# Reading the interface of a minibinder against glycine cleavage system H protein

The starting design is an 81-residue minibinder that lays two of its helices against the glycine cleavage system H protein of Aromatoleum aromaticum. All structures and effects described here are computed predictions, plausible but untested by experiment.

Target sequence: MSNVPAELKYTKSHEWIRVEADGSLTIGVTDHAQEALGDVVFLELPEAGRQLAAGEACAVIESVKAASDIYAPVDGEVIASNQDAVDAPESVNADAYAAWLFKLKPANAGDVAALLDAQGYQAEIANA

Starting design: SAFERMLRLVNRLVYAANKPELRGELDRVVGELMREYSDDEDLMRYLEEIRRAVEDGDSEGFNRAFRAFFRREIAYMEERQ

Computed backbone of the complex, before any changes:
Amino acid sequence: MSNVPAELKYTKSHEWIRVEADGSLTIGVTDHAQEALGDVVFLELPEAGRQLAAGEACAVIESVKAASDIYAPVDGEVIASNQDAVDAPESVNADAYAAWLFKLKPANAGDVAALLDAQGYQAEIANA
Amino acid sequence: SAFERMLRLVNRLVYAANKPELRGELDRVVGELMREYSDDEDLMRYLEEIRRAVEDGDSEGFNRAFRAFFRREIAYMEERQ
């Protein structure tokens, strides 16, 4: 059964978002997403400084089964990407919520309010 | 299994690719893959492109070559199942 931590925000495209104390966002893919992908072998992550629009494809995750895009959850600027995940992509399978992929500085702090909470995301994956 | 062995080699390759101090390990893994896939011209070409991209510090070239290599590698293994 897929784990959906109660404290995170989510997208319909299976990204999780942690809102940090300083207002920055930490983003990864959900446990549901890593289960559907299977063995992850490759990550291409956005460079720091890149400006993203909400819904823009900004990263690639590739598994034995498929390659998939990862989408920006809100407008913002990339402030970091996780080189440890790039070096060991299988860490996404081991613990999707520890294997963060990139961090954003959101253009508008209030935009995160429109993201799904855990219950909304659970409903999303139950209907899929 | 052959699939599990392939994944371990791929994981070692990706881990070593961005670490200049692990160039010896990268060369060993690429050599193992080249021996495994010596009968496939595309896999051999992609492996040479991977080695060259790492030598040149060409991240975009590495990404392109690795993705081509991995997709062909999966197909190669399926043909021989």
């Amino acid at each position: 059964m897929s784990n959906v931590p109660a404290e995170l925000k989510y997208t319909k495209s299976h990204e999780w978002i942690r809102v940090e104390a300083d207002g920055s966002l930490t983003i990864g893919v959900t446990d549901h997403a890593q289960e559907a992908l299977g063995d992850v072998v490759f990550l291409e992550l956005p460079e720091a400084g890149r400006q993203l629009a909400a819904g823009e494809a900004c990263a690639v995750i590739e598994s034995v089964k498929a390659a998939s895009d990862i989408y920006a959850p809100v407008d913002g600027e990339v402030i970091a990407s996780n080189q440890d995940a790039v070096d060991a992509p299988e860490s996404v399978n081991a613990d999707a919520y520890a294997a963060w992929l990139f961090k954003l500085k959101p253009a508008n702090a209030g935009d995160v309010a429109a993201l799904l909470d855990a219950q909304g995301y659970q409903a999303e994956i139950a209907n899929a | 299994s052959a699939f599990e062995r392939m994944l371990r080699l791929v994981n070692r390759l990706v881990y070593a690719a961005n670490k200049p101090e692990l160039r010896g390990e990268l060369d060993r893994v690429v050599g193992e893959l080249m021996r495994e896939y010596s009968d496939d011209e595309d896999l051999m070409r992609y492996l040479e492109e991977i080695r060259r991209a790492v030598e040149d510090g060409d991240s975009e070239g590495f990404n392109r070559a690795f993705r081509a290599f991995f997709r062909r590698e999966i197909a190669y293994m399926e043909e021989r199942q």

Binder helix 1 runs past target V64, D39, V41 and P89 to D87, which the following binder loop also reaches. Binder helix 4 covers the target's V41 and F42 and its stretch from V60 to V64. Each variant makes one substitution in the parent sequence, meaning the best design so far, and is compared with it.

## The two contact helices

What happens when L7W puts a larger hydrophobic side chain on binder helix 1?

Result: Predicted affinity is far lower. L7 rests against target D39, whereas the tryptophan variant cannot be placed reliably on the target. The double ring may be too bulky for this site, and leucine stays.

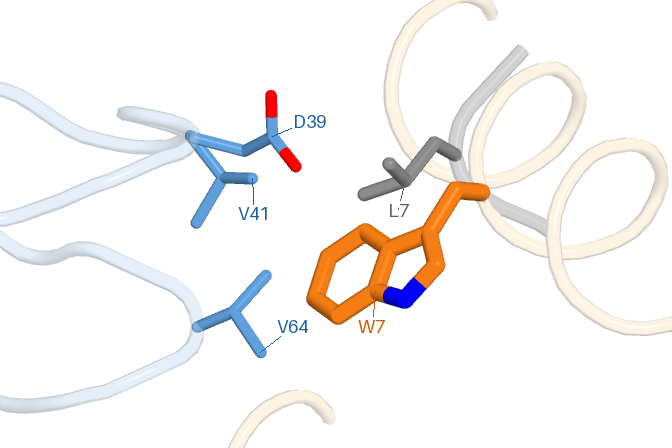
L7W overlaid on the parent's pose, with the old side chain gray, the new one orange and target D39, V41 and V64 blue. Throughout, dashed lines are the polar contacts of just the one model drawn; the text goes by what most predictions agree on, which may be fewer bonds.

On binder helix 4, how does the shorter polar side chain of N63S fare?

Result: Computed binding goes down sharply. N63 lies against target F42, and with serine no dependable binding arrangement emerges. Serine is perhaps too short to reach the aromatic ring.

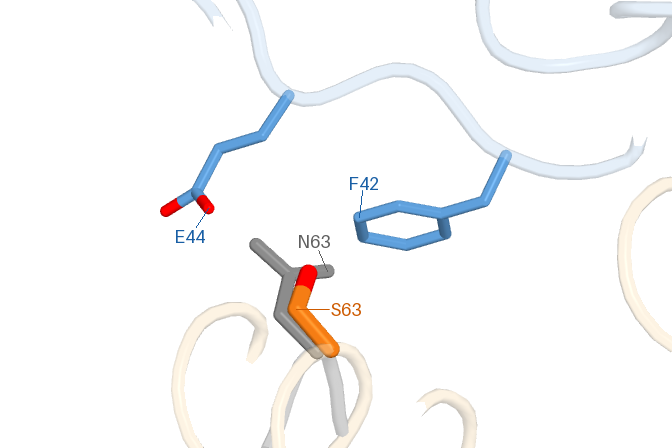
N63S overlaid on the parent's pose, beside target F42 and E44.

What does E73L do by trading an acid for a hydrophobic residue on the same helix?

Result: It is expected to enhance affinity, and L73 joins the parent sequence. Neither residue keeps contact with the target, so contacts do not explain the gain. Leucine may stabilize the helix, or shedding a negative charge may suit this acidic target.

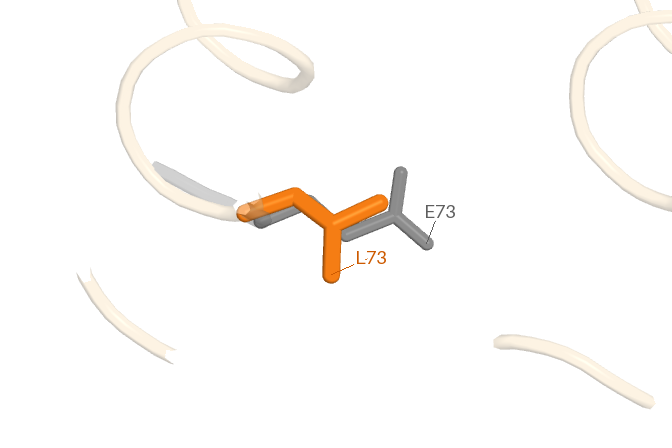
E73L, with no target residue near enough to draw.

Does Y15R, which brings a positive charge to helix 1, help or hurt?

Result: It is expected to hurt a great deal. Binder Y15 leans on target D87, while arginine forms a salt bridge with target E90 instead. Binder R71 also loses its hydrogen bond to the backbone of target V64. The new charge pair apparently cannot repay these losses.

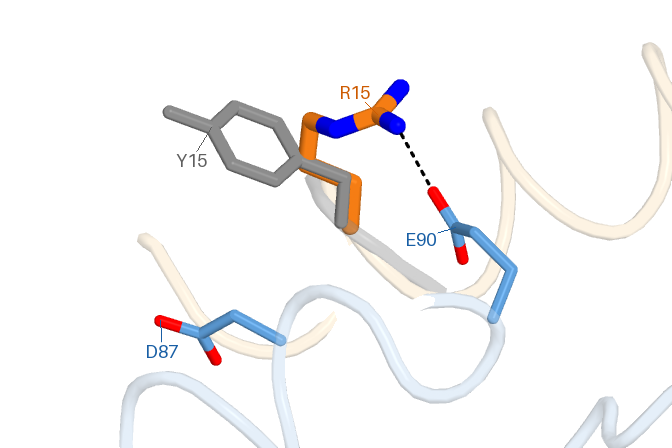
Y15R with target D87 and E90.

## The arginines on the binder helices

What follows when R71Y puts an aromatic ring on helix 4?

Result: Predicted affinity is lower. Binder R71 lies along target E62, forms a salt bridge with it and hydrogen-bonds to the target backbone at S63 and V64. Tyrosine only grazes target E62 and A67. Binder Y15 gains a backbone hydrogen bond with target D87, seemingly too little to compensate.

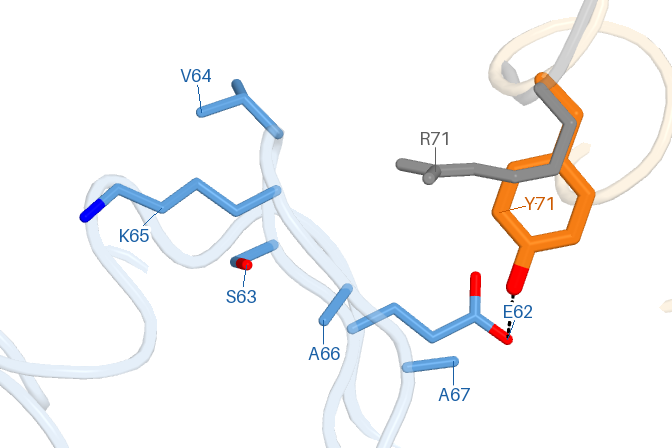
R71Y with the target stretch from E62 to A67.

And what of proline at that position, R71P?

Result: This is expected to reduce affinity greatly. The variant has no trustworthy placement on the target. Proline offers neither the charge nor the hydrogen-bond donors of arginine, and it probably distorts the helix too.

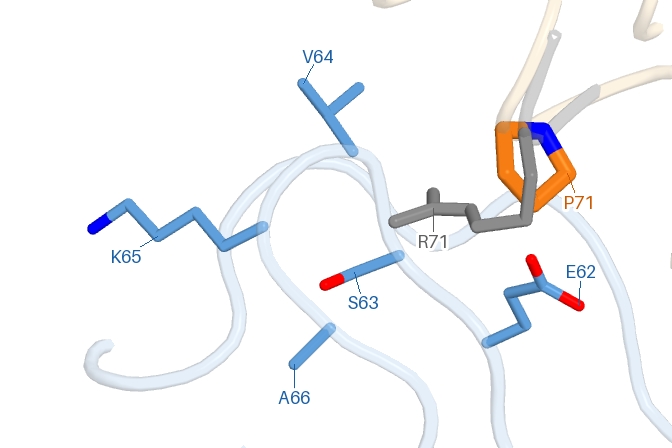
R71P overlaid on the parent's pose, with target E62 to A66.

One helical turn earlier, how does the compact, branched side chain of R67V do?

Result: Computed binding falls steeply. Binder R67 lies against target F42 and pairs with target E62, while the valine variant's position on the target is uncertain. Arginine likely serves twice here, with its long stem against the ring and its charged tip at the acid.

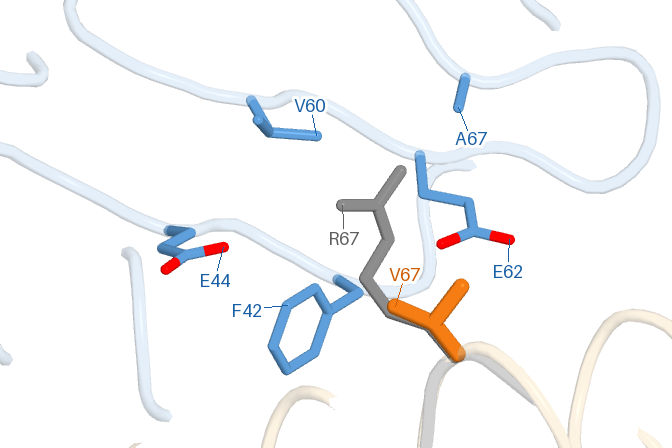
R67V overlaid on the parent's pose, with target F42, E44, V60, E62 and A67.

Over on helix 1, what comes of exchanging arginine for serine in R8S?

Result: Predicted affinity is higher, and S8 is carried forward. Neither side chain engages the target steadily, but binder V14 now meets target D87, and the backbone of binder Y15 hydrogen-bonds to that of D87. The benefit may be indirect, through a small change in how helix 1 sits.

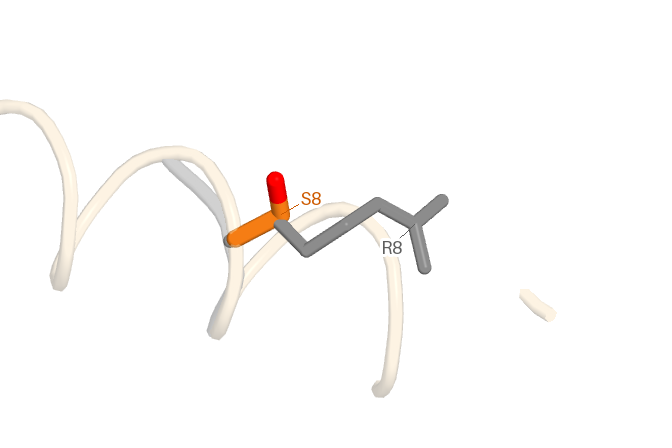
R8S, with no target residue within drawing range.

Back on helix 4, what does reversing a charge with R71D do?

Result: Predicted affinity is much lower, and the variant finds no convincing fit. Aspartate would likely repel target E62 and cannot donate hydrogen bonds to the target backbone. Tyrosine, proline and aspartate all fall short, which suggests that this site needs arginine's combination of reach, charge and donors.

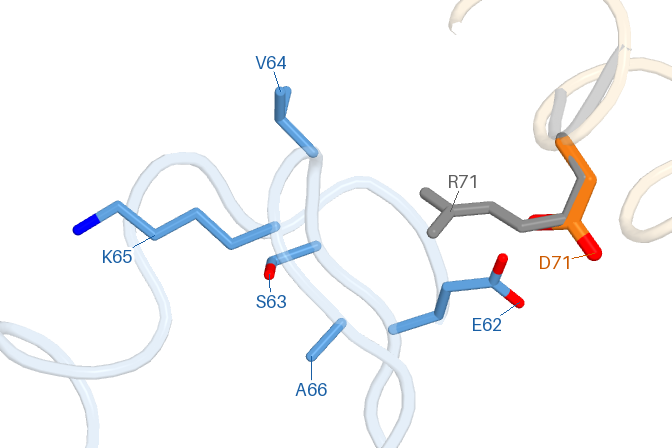
R71D overlaid on the parent's pose, with target E62 to A66.

## Helix 1 and the loop after it

Does the extra carbon of V10I matter?

Result: Computed binding is essentially unchanged, and the parent sequence keeps valine. Both side chains sit against target V41, so this hydrophobic contact appears to accept either size.

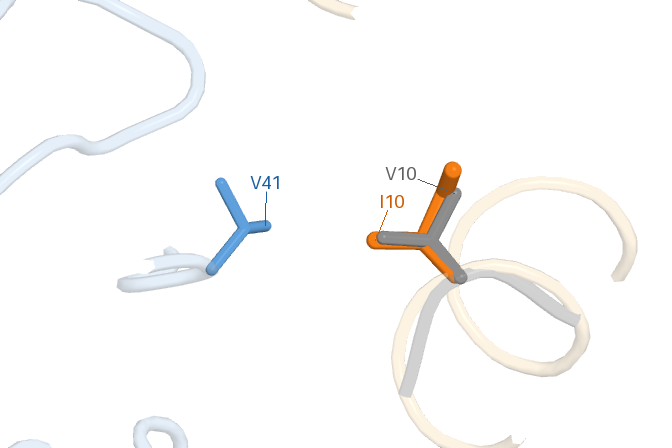
V10I with target V41.

What about F3L, which swaps an aromatic side chain for an aliphatic one?

Result: Predicted affinity stays about the same, so F3 remains. Phenylalanine presses against target V64, which leucine only brushes. Binder L7 gains contact with V64, perhaps making up the difference, while binder V14 loses touch with target D87.

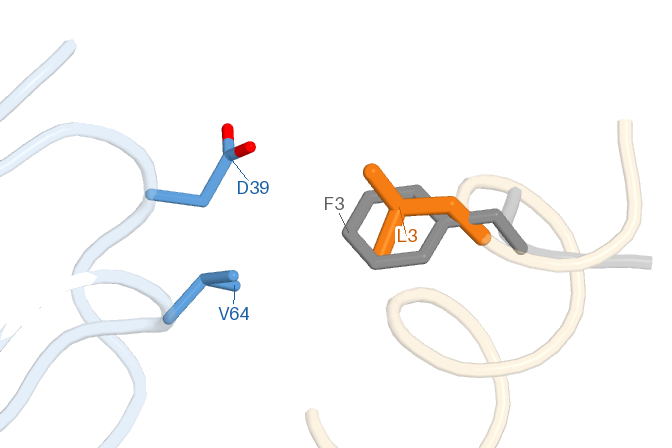
F3L with target D39 and V64.

In the binder loop, how does the charge reversal K19E play out?

Result: It is expected to reduce affinity severely. K19 forms a salt bridge with target D87, whereas glutamate sets one negative charge beside another. Binder V14 loses its contact with D87, Y15 its backbone hydrogen bond there, and N11 its contact with target E90. Repulsion plausibly loosens this whole end of the interface.

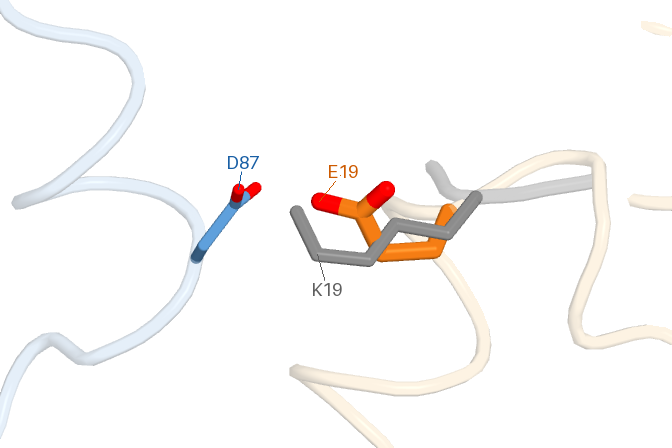
K19E with target D87.

## The near end of helix 4

What happens when E60Y replaces a binder acid with an aromatic residue?

Result: Computed binding holds about level, and the substitution is not kept. Neither residue makes lasting contact with the target. Binder V14 slips away from target D87, at no evident cost.

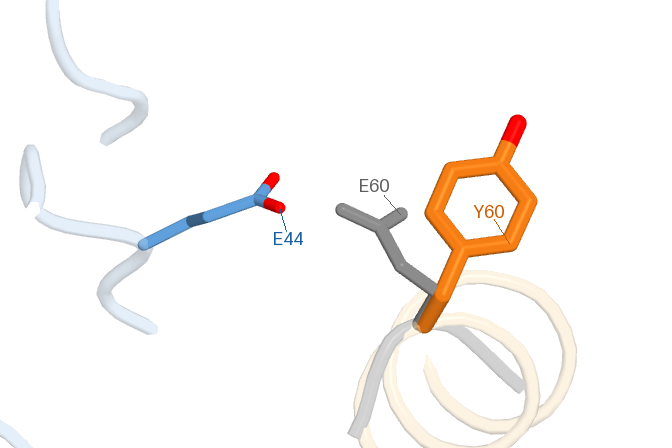
E60Y with target E44.

Next door, what is the effect of adding a positive charge with S59R?

Result: Computed binding goes up, and R59 enters the parent sequence. Contacts offer no explanation, since neither serine nor arginine touches the target consistently. Longer-range attraction to the acidic target is one possibility.

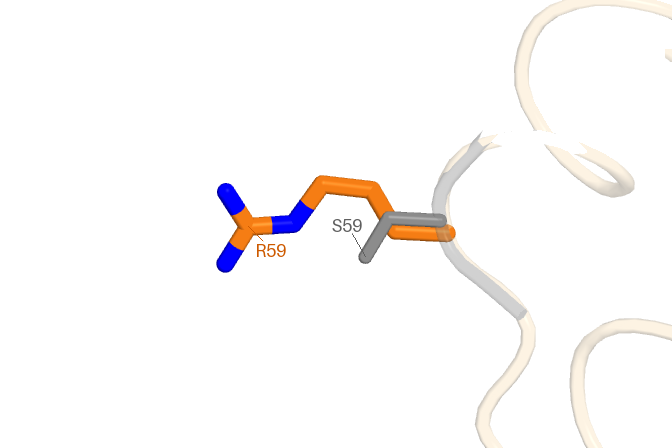
S59R, with no target residue close enough to show.

## Facing the target's D39, D87 and E90

How does L7R fare, placing a binder arginine beside target D39?

Result: Predicted affinity is far lower. Arginine keeps leucine's contact with D39 and adds a salt bridge to it, and binder R67 gains another with target E44. However, binder V10 parts from target V41. Taken with L7W, this suggests that larger side chains here disturb the neighboring hydrophobic fit.

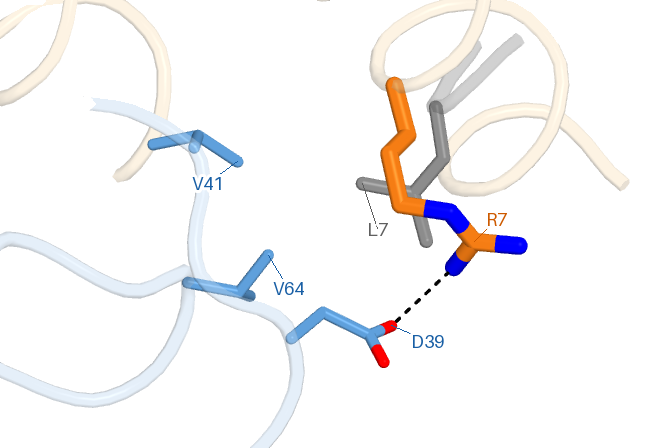
L7R with target D39, V41 and V64.

What does histidine do in the binder loop, as K19H?

Result: It is expected to hurt badly. Histidine still touches target D87, but a hydrogen bond replaces lysine's salt bridge. Because histidine is mostly uncharged at neutral pH, this variant and K19E both point to a need for positive charge here.

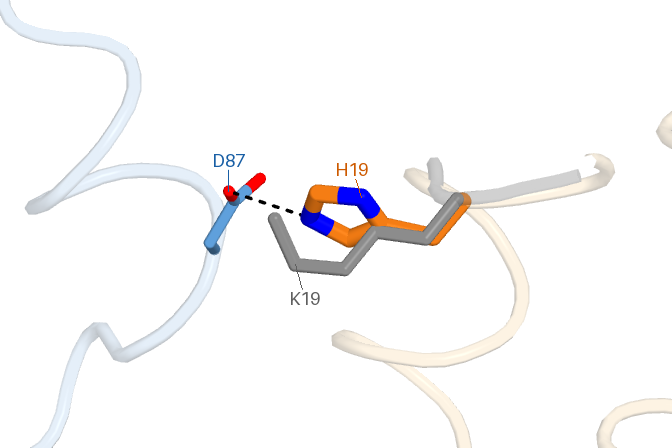
K19H with target D87.

And how does N11R, a longer and charged side chain on helix 1, compare?

Result: Predicted affinity hardly moves, and N11 stays. Binder N11 touches target E90. Arginine keeps that contact, forms salt bridges with target D39 and E90, and hydrogen-bonds to the backbone of target V40, while binder F70 gains contact with target E62. The cost of immobilizing arginine and stripping away its water may cancel these additions.

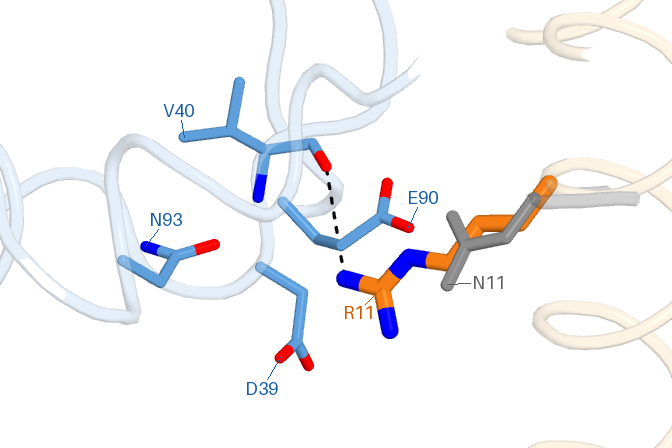
N11R with target D39, V40, E90 and N93.

## The whole interface

The best design combines E73L, R8S and S59R, and its predicted affinity is far higher than that of the starting design. Its interface is modelled with confidence, although none of the three new side chains contacts the target steadily.

Final design: SAFERMLSLVNRLVYAANKPELRGELDRVVGELMREYSDDEDLMRYLEEIRRAVEDGDREGFNRAFRAFFRRLIAYMEERQ

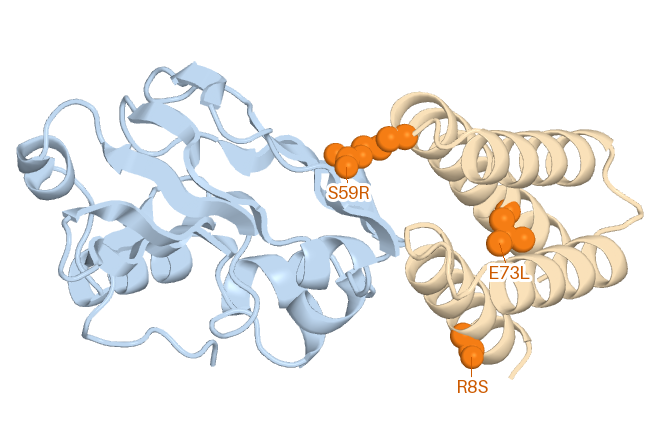
The final complex, with the target pale blue, the binder pale orange and the side chains changed by R8S, S59R and E73L as orange spheres.

What, then, does this target want from a binder? The predictions favor a hydrophobic center, with binder F3, V10, F66, F70 and I74 covering target V41, F42 and V64. Leucine is tolerated at binder position 3 and isoleucine at 10.

Around that center, they favor precisely placed positive charges: binder R67 and R71 at target E62, with R71 also bonding to the target backbone, and binder K19 at target D87, alongside binder Y15 and N18. They prefer leucine at binder position 7, tyrosine at 15 and asparagine at 63, which in the final design touches target F42 and hydrogen-bonds to target E44.

The predictions argue against enlarging binder L7, shortening N63, or replacing K19, R67 or R71. New salt bridges from arginine at positions 7, 11 or 15 bring no computed gain, and at 7 and 15 they come with large losses. The favored course is to preserve the contact residues and vary the positions just outside them.